Exploring a nanobody interface with ClpS

The target was ClpS, the bacterial adaptor of the ATP-dependent Clp protease: MSSHTIEKPRTGPPGGGLGGQWRVIVRNDDHNTFDGVAHALARYIPGINVDRGLQFADQIHRCGLAIVWSGHQEAAELYWDQLHGAGLTMAPLEQG

The starting nanobody was: EVQLVESGGGLVQPGGSLTLSCAASGFTVRTNIMAWYRQAPGKKRELVAYILGEGLTAYMDSVKGRFTISRDNAKNSVYLQMNSLRAEDTAVYYCAKVPLRIGDIDATDNAYWGQGTLVTVSS

Predicted structure:
């Protein structure tokens, strides 16, 4: 099973636990290339082409991380799992 | 076959300007990360500037504001405009196709290099 467990408890308003968007965050590492990051993002994250993926790779290099997608929990979990499986270094999912 | 041919080097006085050109063949510059490196006598080759697919650029600190990397996708070429040149800019300049690593931008394994073009800044 290629699923992952949500590490953060939901902290949104009572009555639904839907207080914010879930953020998919990629972190810097010592083995991925700009092109590798860009192609993984373009493959799995809707609305990202390779050029935008290169911009994210540059941000990860300069800033140590980038939020590459945010939205509802089920999609965030899918994208997190796909990017992790592609070899990217992922931060735990967090609700924003 | 990947080829990179640098040109435009020469002798220039301090404060002067020079434009380096890099003609690429065997691949498309638009879809690749391209960089300029330089190597001064007795020193290691060092990254000067790079340009990404949509034109995002970065520079080493000592050349920021003086050098501009650009490309012309129709000519499959990359350029380095060098202004306000100083003696410390004297070096052989190399155009490169590099697989930049997000964690170590100075790593150059698997890079393709031109033969270089000499820039001499002297009065």
């Amino acid at each position: 099973m290629s699923s992952h467990t949500i590490e953060k408890p939901r902290t949104g308003p009572p009555g639904g636990g839907l207080g914010g968007q879930w953020r998919v965050i990629v972190r810097n590492d010592d083995h991925n290339t700009f092109d590798g990051v860009a192609h993984a993002l373009a493959r799995y994250i809707p609305g990202i082409n390779v050029d935008r993926g290169l911009q994210f790779a540059d941000q990860i290099h300069r800033c140590g991380l980038a939020i590459v997608w945010s939205g509802h929990q089920e999609a965030a979990e899918l994208y997190w799992d796909q990017l992790h499986g592609a070899g990217l270094t992922m931060a735990p999912l967090e609700q924003g | 076959e990947v080829q990179l041919v640098e040109s435009g080097g020469g002798l220039v006085q301090p404060g002067g300007s020079l434009t380096l050109s890099c003609a690429a063949s065997g691949f498309t510059v638009r879809t690749n990360i391209m960089a300029w490196y330089r190597q001064a006598p007795g020193k290691k080759r060092e990254l000067v500037a790079y340009i990404l697919g949509e034109g995002l650029t970065a520079y080493m600190d000592s050349v920021k504001g003086r050098f501009t990397i650009s490309r012309d996708n129709a000519k499959n070429s990359v350029y380095l405009q060098m202004n306000s040149l100083r003696a410390e800019d004297t070096a052989v300049y190399y155009c490169a196709k590099v697989p930049l690593r997000i964690g170590d931008i100075d790593a150059t394994d698997n890079a393709y290099w031109g033969q270089g073009t000499l820039v001499t800044v002297s009065s």

The site combined a target loop, Asn28 to Thr33, with helical residues including Phe34, Asp51, Leu54, Asp58 and His61. The nanobody's CDR3 loop made backbone hydrogen bonds along the target loop, CDR1 touched Phe34, and CDR2 lay against Phe34 and the Asp51 to Asp58 stretch. Residues are numbered sequentially along each chain, not by an antibody scheme.

Every structure and binding outcome here was computed, not measured. Each mutant was made from, and compared with, the best design so far, called the reference. All replacements were in the binder.

1. Gly55Asp in CDR2 and Val98Ala in CDR3 changed residues with no consistent target contact. The mutant came out ahead in the prediction and became the reference. Neither new residue made a lasting contact, so the contacts did not explain the gain.

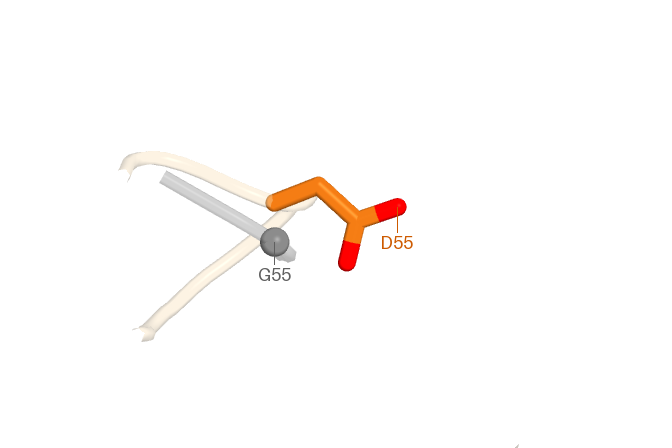
Gly55Asp, with no target residue near enough to draw; close-ups show old side chains in gray, new ones in orange and target residues in blue. These views use one predicted model apiece and draw its polar contacts as dashes; only those that persist from model to model count as bonds in the text.

2. Leu100Met replaced a CDR3 leucine that rested against target Phe34 and shared a backbone hydrogen bond with it. The change was predicted to be harmful. Methionine kept both interactions, but binder Tyr50 lost contact with Phe34. Branched leucine may have organized this hydrophobic patch better than flexible methionine.

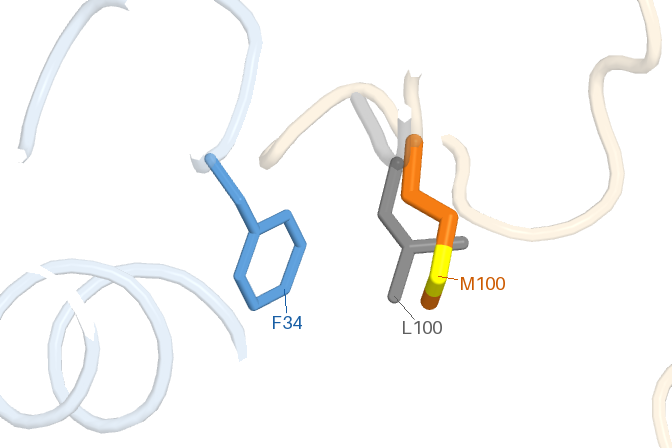
Leu100Met beside target Phe34.

3. Gly103Ala added a methyl group where the CDR3 backbone hydrogen-bonded to target Asn28 and Asp29. The calculation strongly disfavored it and gave no reliable binding pose. The turn may have needed glycine's small size or unusual backbone angles.

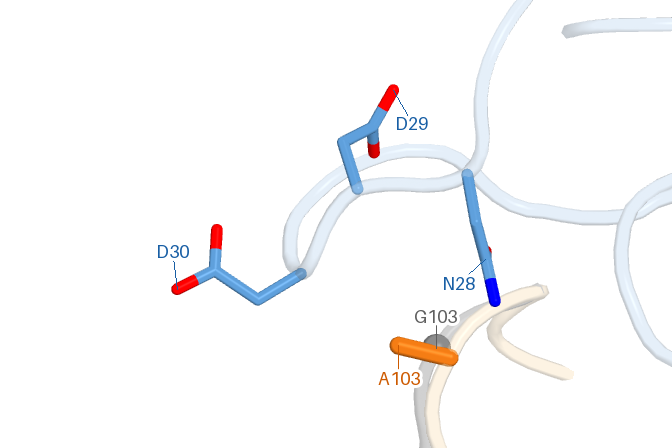
Gly103Ala with target Asn28, Asp29 and Asp30.

4. Asp55Gly and Asp106Asn removed negative charges from CDR2 and CDR3, neither in steady contact with ClpS. The pair was predicted to be harmless but offered no gain, so the reference stayed. The new residues also made no lasting contact. This hinted that Ala98 mattered more than Asp55 in the first mutant, though neither was tested alone.

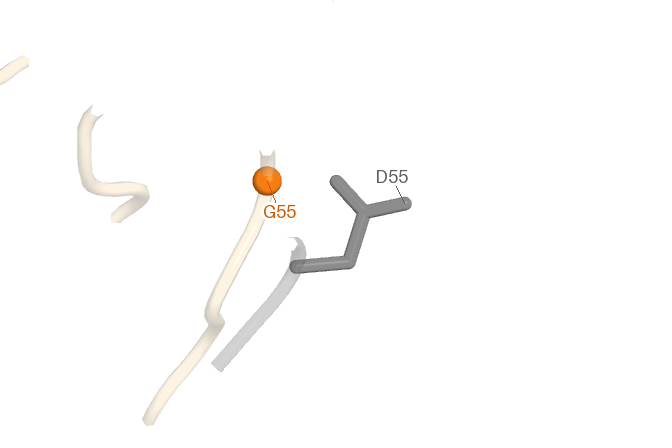
Asp55Gly, with no target residue near enough to draw.

5. Ile33Arg replaced a CDR1 side chain that lay against target Phe34 and Leu54. It was expected to hurt. Arginine kept only the Phe34 contact, and the binder shifted. Its Lys64 gained a salt bridge to target Asp51 and its Tyr50 reached Leu54, but Tyr50 lost its hydrogen bond to target Asp58, and both Tyr50 and binder Leu52 left Phe34. A long, charged side chain probably fitted this hydrophobic cluster poorly.

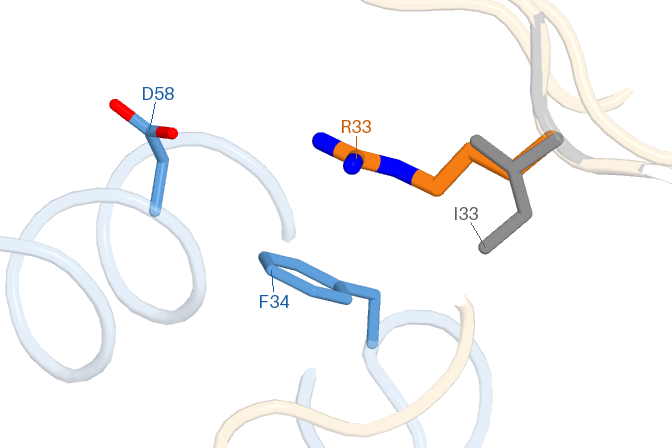
Ile33Arg with target Phe34 and Asp58, the old binder overlaid on the new pose.

6. Arg101Thr changed a CDR3 residue that only grazed target Asp30, Asn32, Thr33 and Phe34. The mutant came out far behind in the prediction and could not be placed with confidence. Such light contacts did not explain the loss, though arginine may have supported the loop or complemented nearby acidic residues.

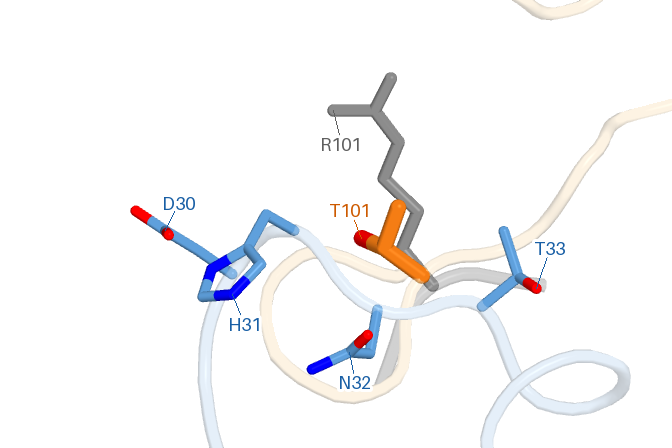
Arg101Thr with target Asp30, His31, Asn32 and Thr33.

7. Arg101Leu and Ile102Leu altered that arginine and its neighbor. Ile102 nestled among target Asn28, Asp29, Asn32, Phe34 and Val37, while its backbone hydrogen-bonded to Asn28, Asn32 and His61. The pair was predicted to be very harmful, leaving no dependable pose. Losing arginine might have been enough, so the effect of leucine at 102 remained unclear.

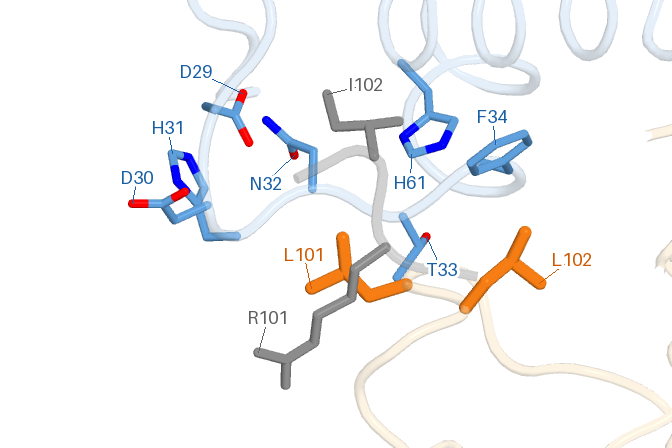
Arg101Leu and Ile102Leu overlaid on the earlier pose, with target Asp29 through Phe34 and His61.

8. Gly53Asp replaced a CDR2 glycine that brushed target Asp51 and Leu54. It was strongly disfavored by the calculation. The new carboxylate sat near Asp51, suggesting charge repulsion. Binder Glu54 no longer lay close to that acid, and binder Arg101 gained a hydrogen bond to the backbone of target His31, but these changes did not compensate.

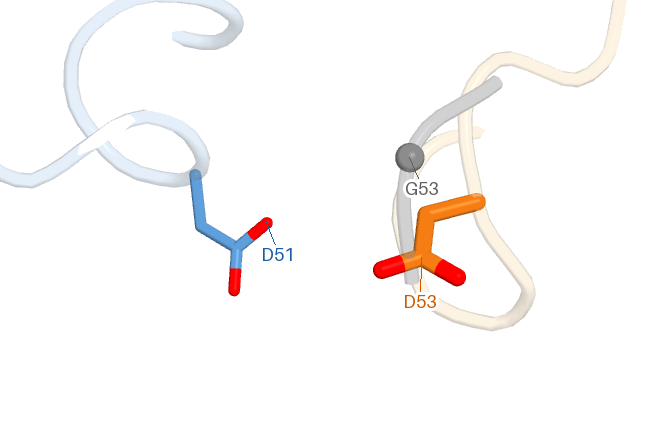
Gly53Asp with target Asp51, the old binder overlaid on the new pose.

9. Leu100Ser put a small polar residue in place of the leucine against target Phe34. It was expected to hurt badly, and no convincing pose emerged. Serine could in principle make the same backbone hydrogen bond, so the lost hydrophobic surface was the likelier cause.

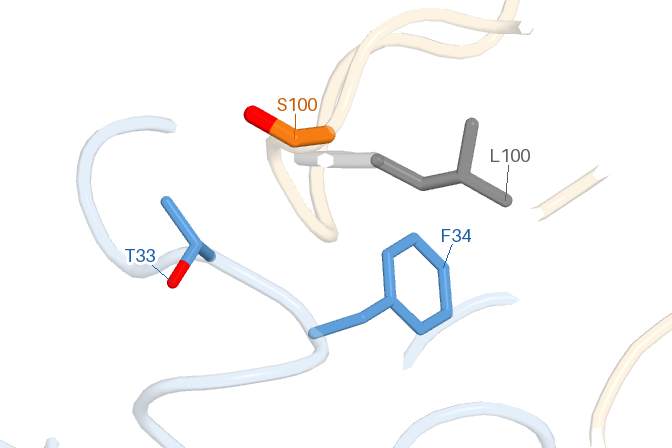
Leu100Ser with target Thr33 and Phe34.

10. Leu100Tyr and Arg101Gly changed both the leucine on target Phe34 and the arginine skimming the target loop. In the prediction, this mutant came out far behind, with its placement uncertain. A bulky ring, a looser backbone or the missing arginine could each have contributed.

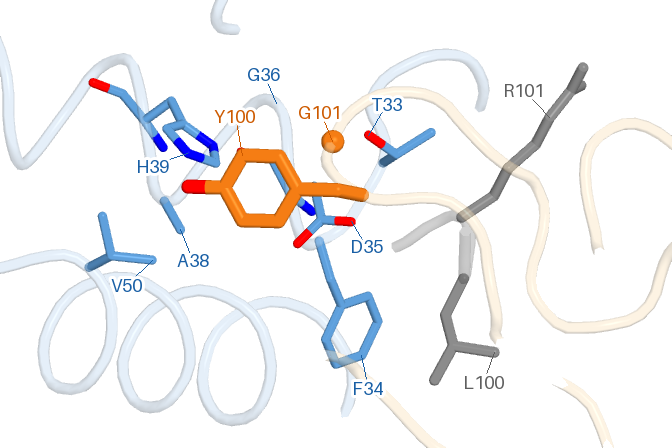
Leu100Tyr and Arg101Gly overlaid on the earlier pose, with target residues including Thr33, Phe34, Asp35 and His39.

11. Ile102Tyr enlarged the side chain tucked between the target loop, Phe34 and Val37. The calculation disfavored it heavily and found no trustworthy pose. The ring was probably too large for that space, and may have disrupted the surrounding backbone hydrogen bonds.

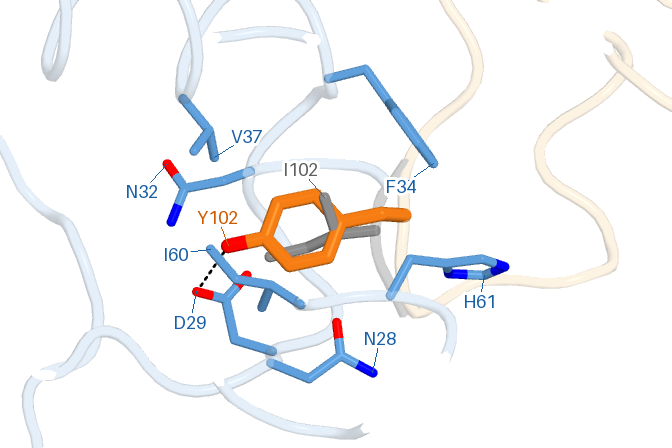
Ile102Tyr with target Asn28, Asp29, Asn32, Phe34, Val37, Ile60 and His61.

12. Leu100Asp and Gly103Thr replaced the leucine touching target Phe34 and the glycine bonded to target Asn28 and Asp29. Together they were predicted to be very harmful, and the binding geometry was unresolved. Earlier single replacements suggested that either lost hydrophobic contact or a crowded turn could have been responsible.

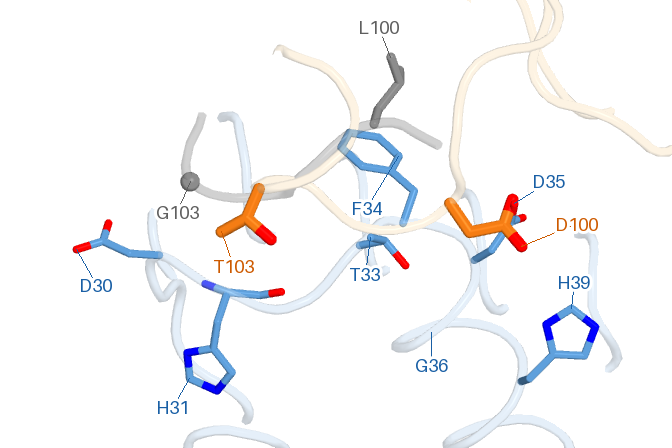
Leu100Asp and Gly103Thr overlaid on the earlier pose, with target residues including Asp30, His31, Phe34 and Asp35.

13. Ile102Val and Gly103Ser trimmed one residue and enlarged the next, where the binder backbone paired with the target loop. The mutant was expected to hurt binding greatly and had no reliable pose. Serine may have disturbed the turn, as proposed for alanine, while valine's share could not be separated.

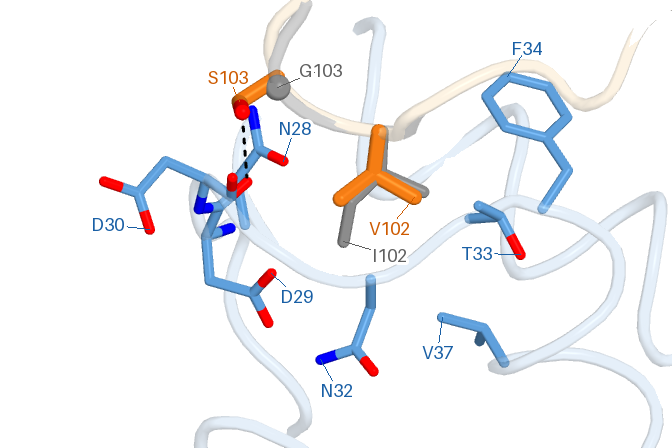
Ile102Val and Gly103Ser with target residues including Asn28, Asp29, Asn32, Phe34 and Val37.

14. Leu100Glu exchanged the leucine on target Phe34 for an acid. It came out far behind in the prediction, without a credible pose. A carboxylate was probably a poor partner for the aromatic ring, particularly with target Asp35 nearby.

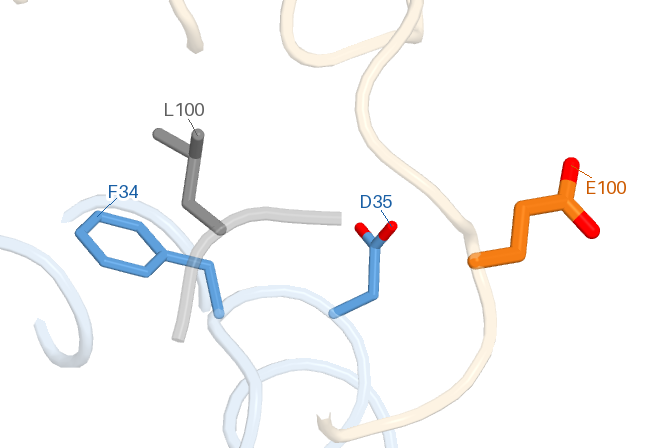
Leu100Glu overlaid on the earlier pose, with target Phe34 and Asp35.

15. Leu56Tyr replaced a CDR2 leucine that leaned on target Gln55 and Asp58. It was predicted to be helpful and joined the reference. Tyrosine kept those contacts and added a hydrogen bond to Asp58, although binder Leu52 lost touch with target Phe34. A ring bearing a hydroxyl likely suited this polar helix face better than a purely hydrophobic side chain.

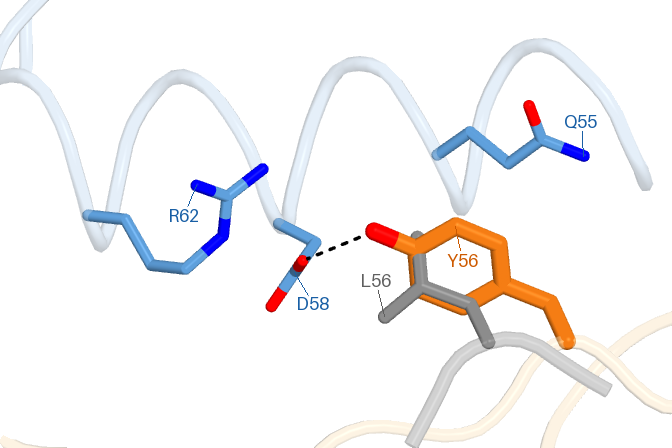
Leu56Tyr with target Gln55, Asp58 and Arg62.

16. Pro99Gln changed a CDR3 proline in faint contact with target Thr33. The calculation favored it, and it was kept. Glutamine itself only grazed target Asp35. Elsewhere, binder Arg30 gained a salt bridge to target Asp51, and binder Leu52 settled against target Phe34 and Gln55. The benefit seemed indirect, perhaps because removing proline's constraint let the loops adjust.

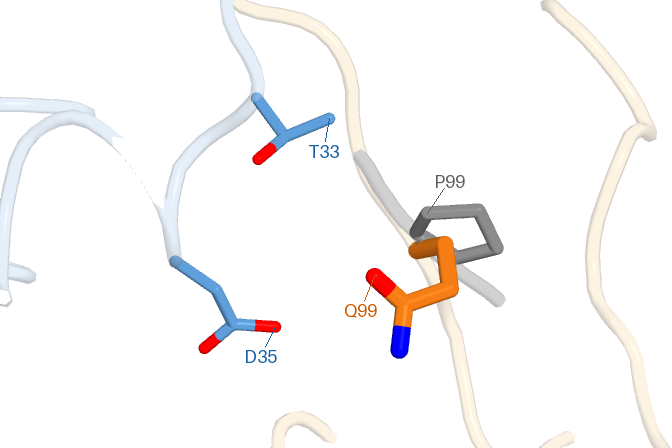
Pro99Gln with target Thr33 and Asp35.

The best design carried Gly55Asp, Leu56Tyr, Val98Ala and Pro99Gln: EVQLVESGGGLVQPGGSLTLSCAASGFTVRTNIMAWYRQAPGKKRELVAYILGEDYTAYMDSVKGRFTISRDNAKNSVYLQMNSLRAEDTAVYYCAKAQLRIGDIDATDNAYWGQGTLVTVSS

It came out far ahead of the starting nanobody in the prediction, with moderate confidence in its modelled interface.

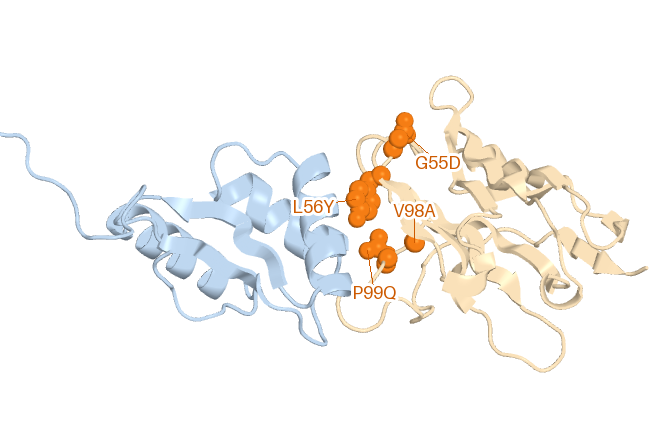
The final complex, with ClpS in pale blue, the binder in pale orange and side chains that differ from the start as orange spheres.

Against this target, the predictions favored a CDR3 whose backbone paired with the Asn28 to Phe34 stretch, using Leu100, Arg101, Ile102 and Gly103. Every mutant touching that segment came out behind. The preferred pattern was a branched hydrophobic residue at 100, arginine at 101, isoleucine over a large ring at 102, and no side chain at 103. Binder Ile33, Tyr50, Leu52 and Ile105 completed the hydrophobic cover over target Phe34, though only Ile33 among them was varied.

Along the target helix, the predictions favored side chains that combined packing with hydrogen bonding. In the final model, binder Tyr50 and Tyr56 both bonded to target Asp58, Tyr56 also reached target Arg62, and binder Arg30 paired with target Asp51. Glutamine was preferred to proline at binder position 99. The predictions argued against arginine at 33, an acid at 53, small polar or acidic residues at 100, and added bulk at 102 or 103.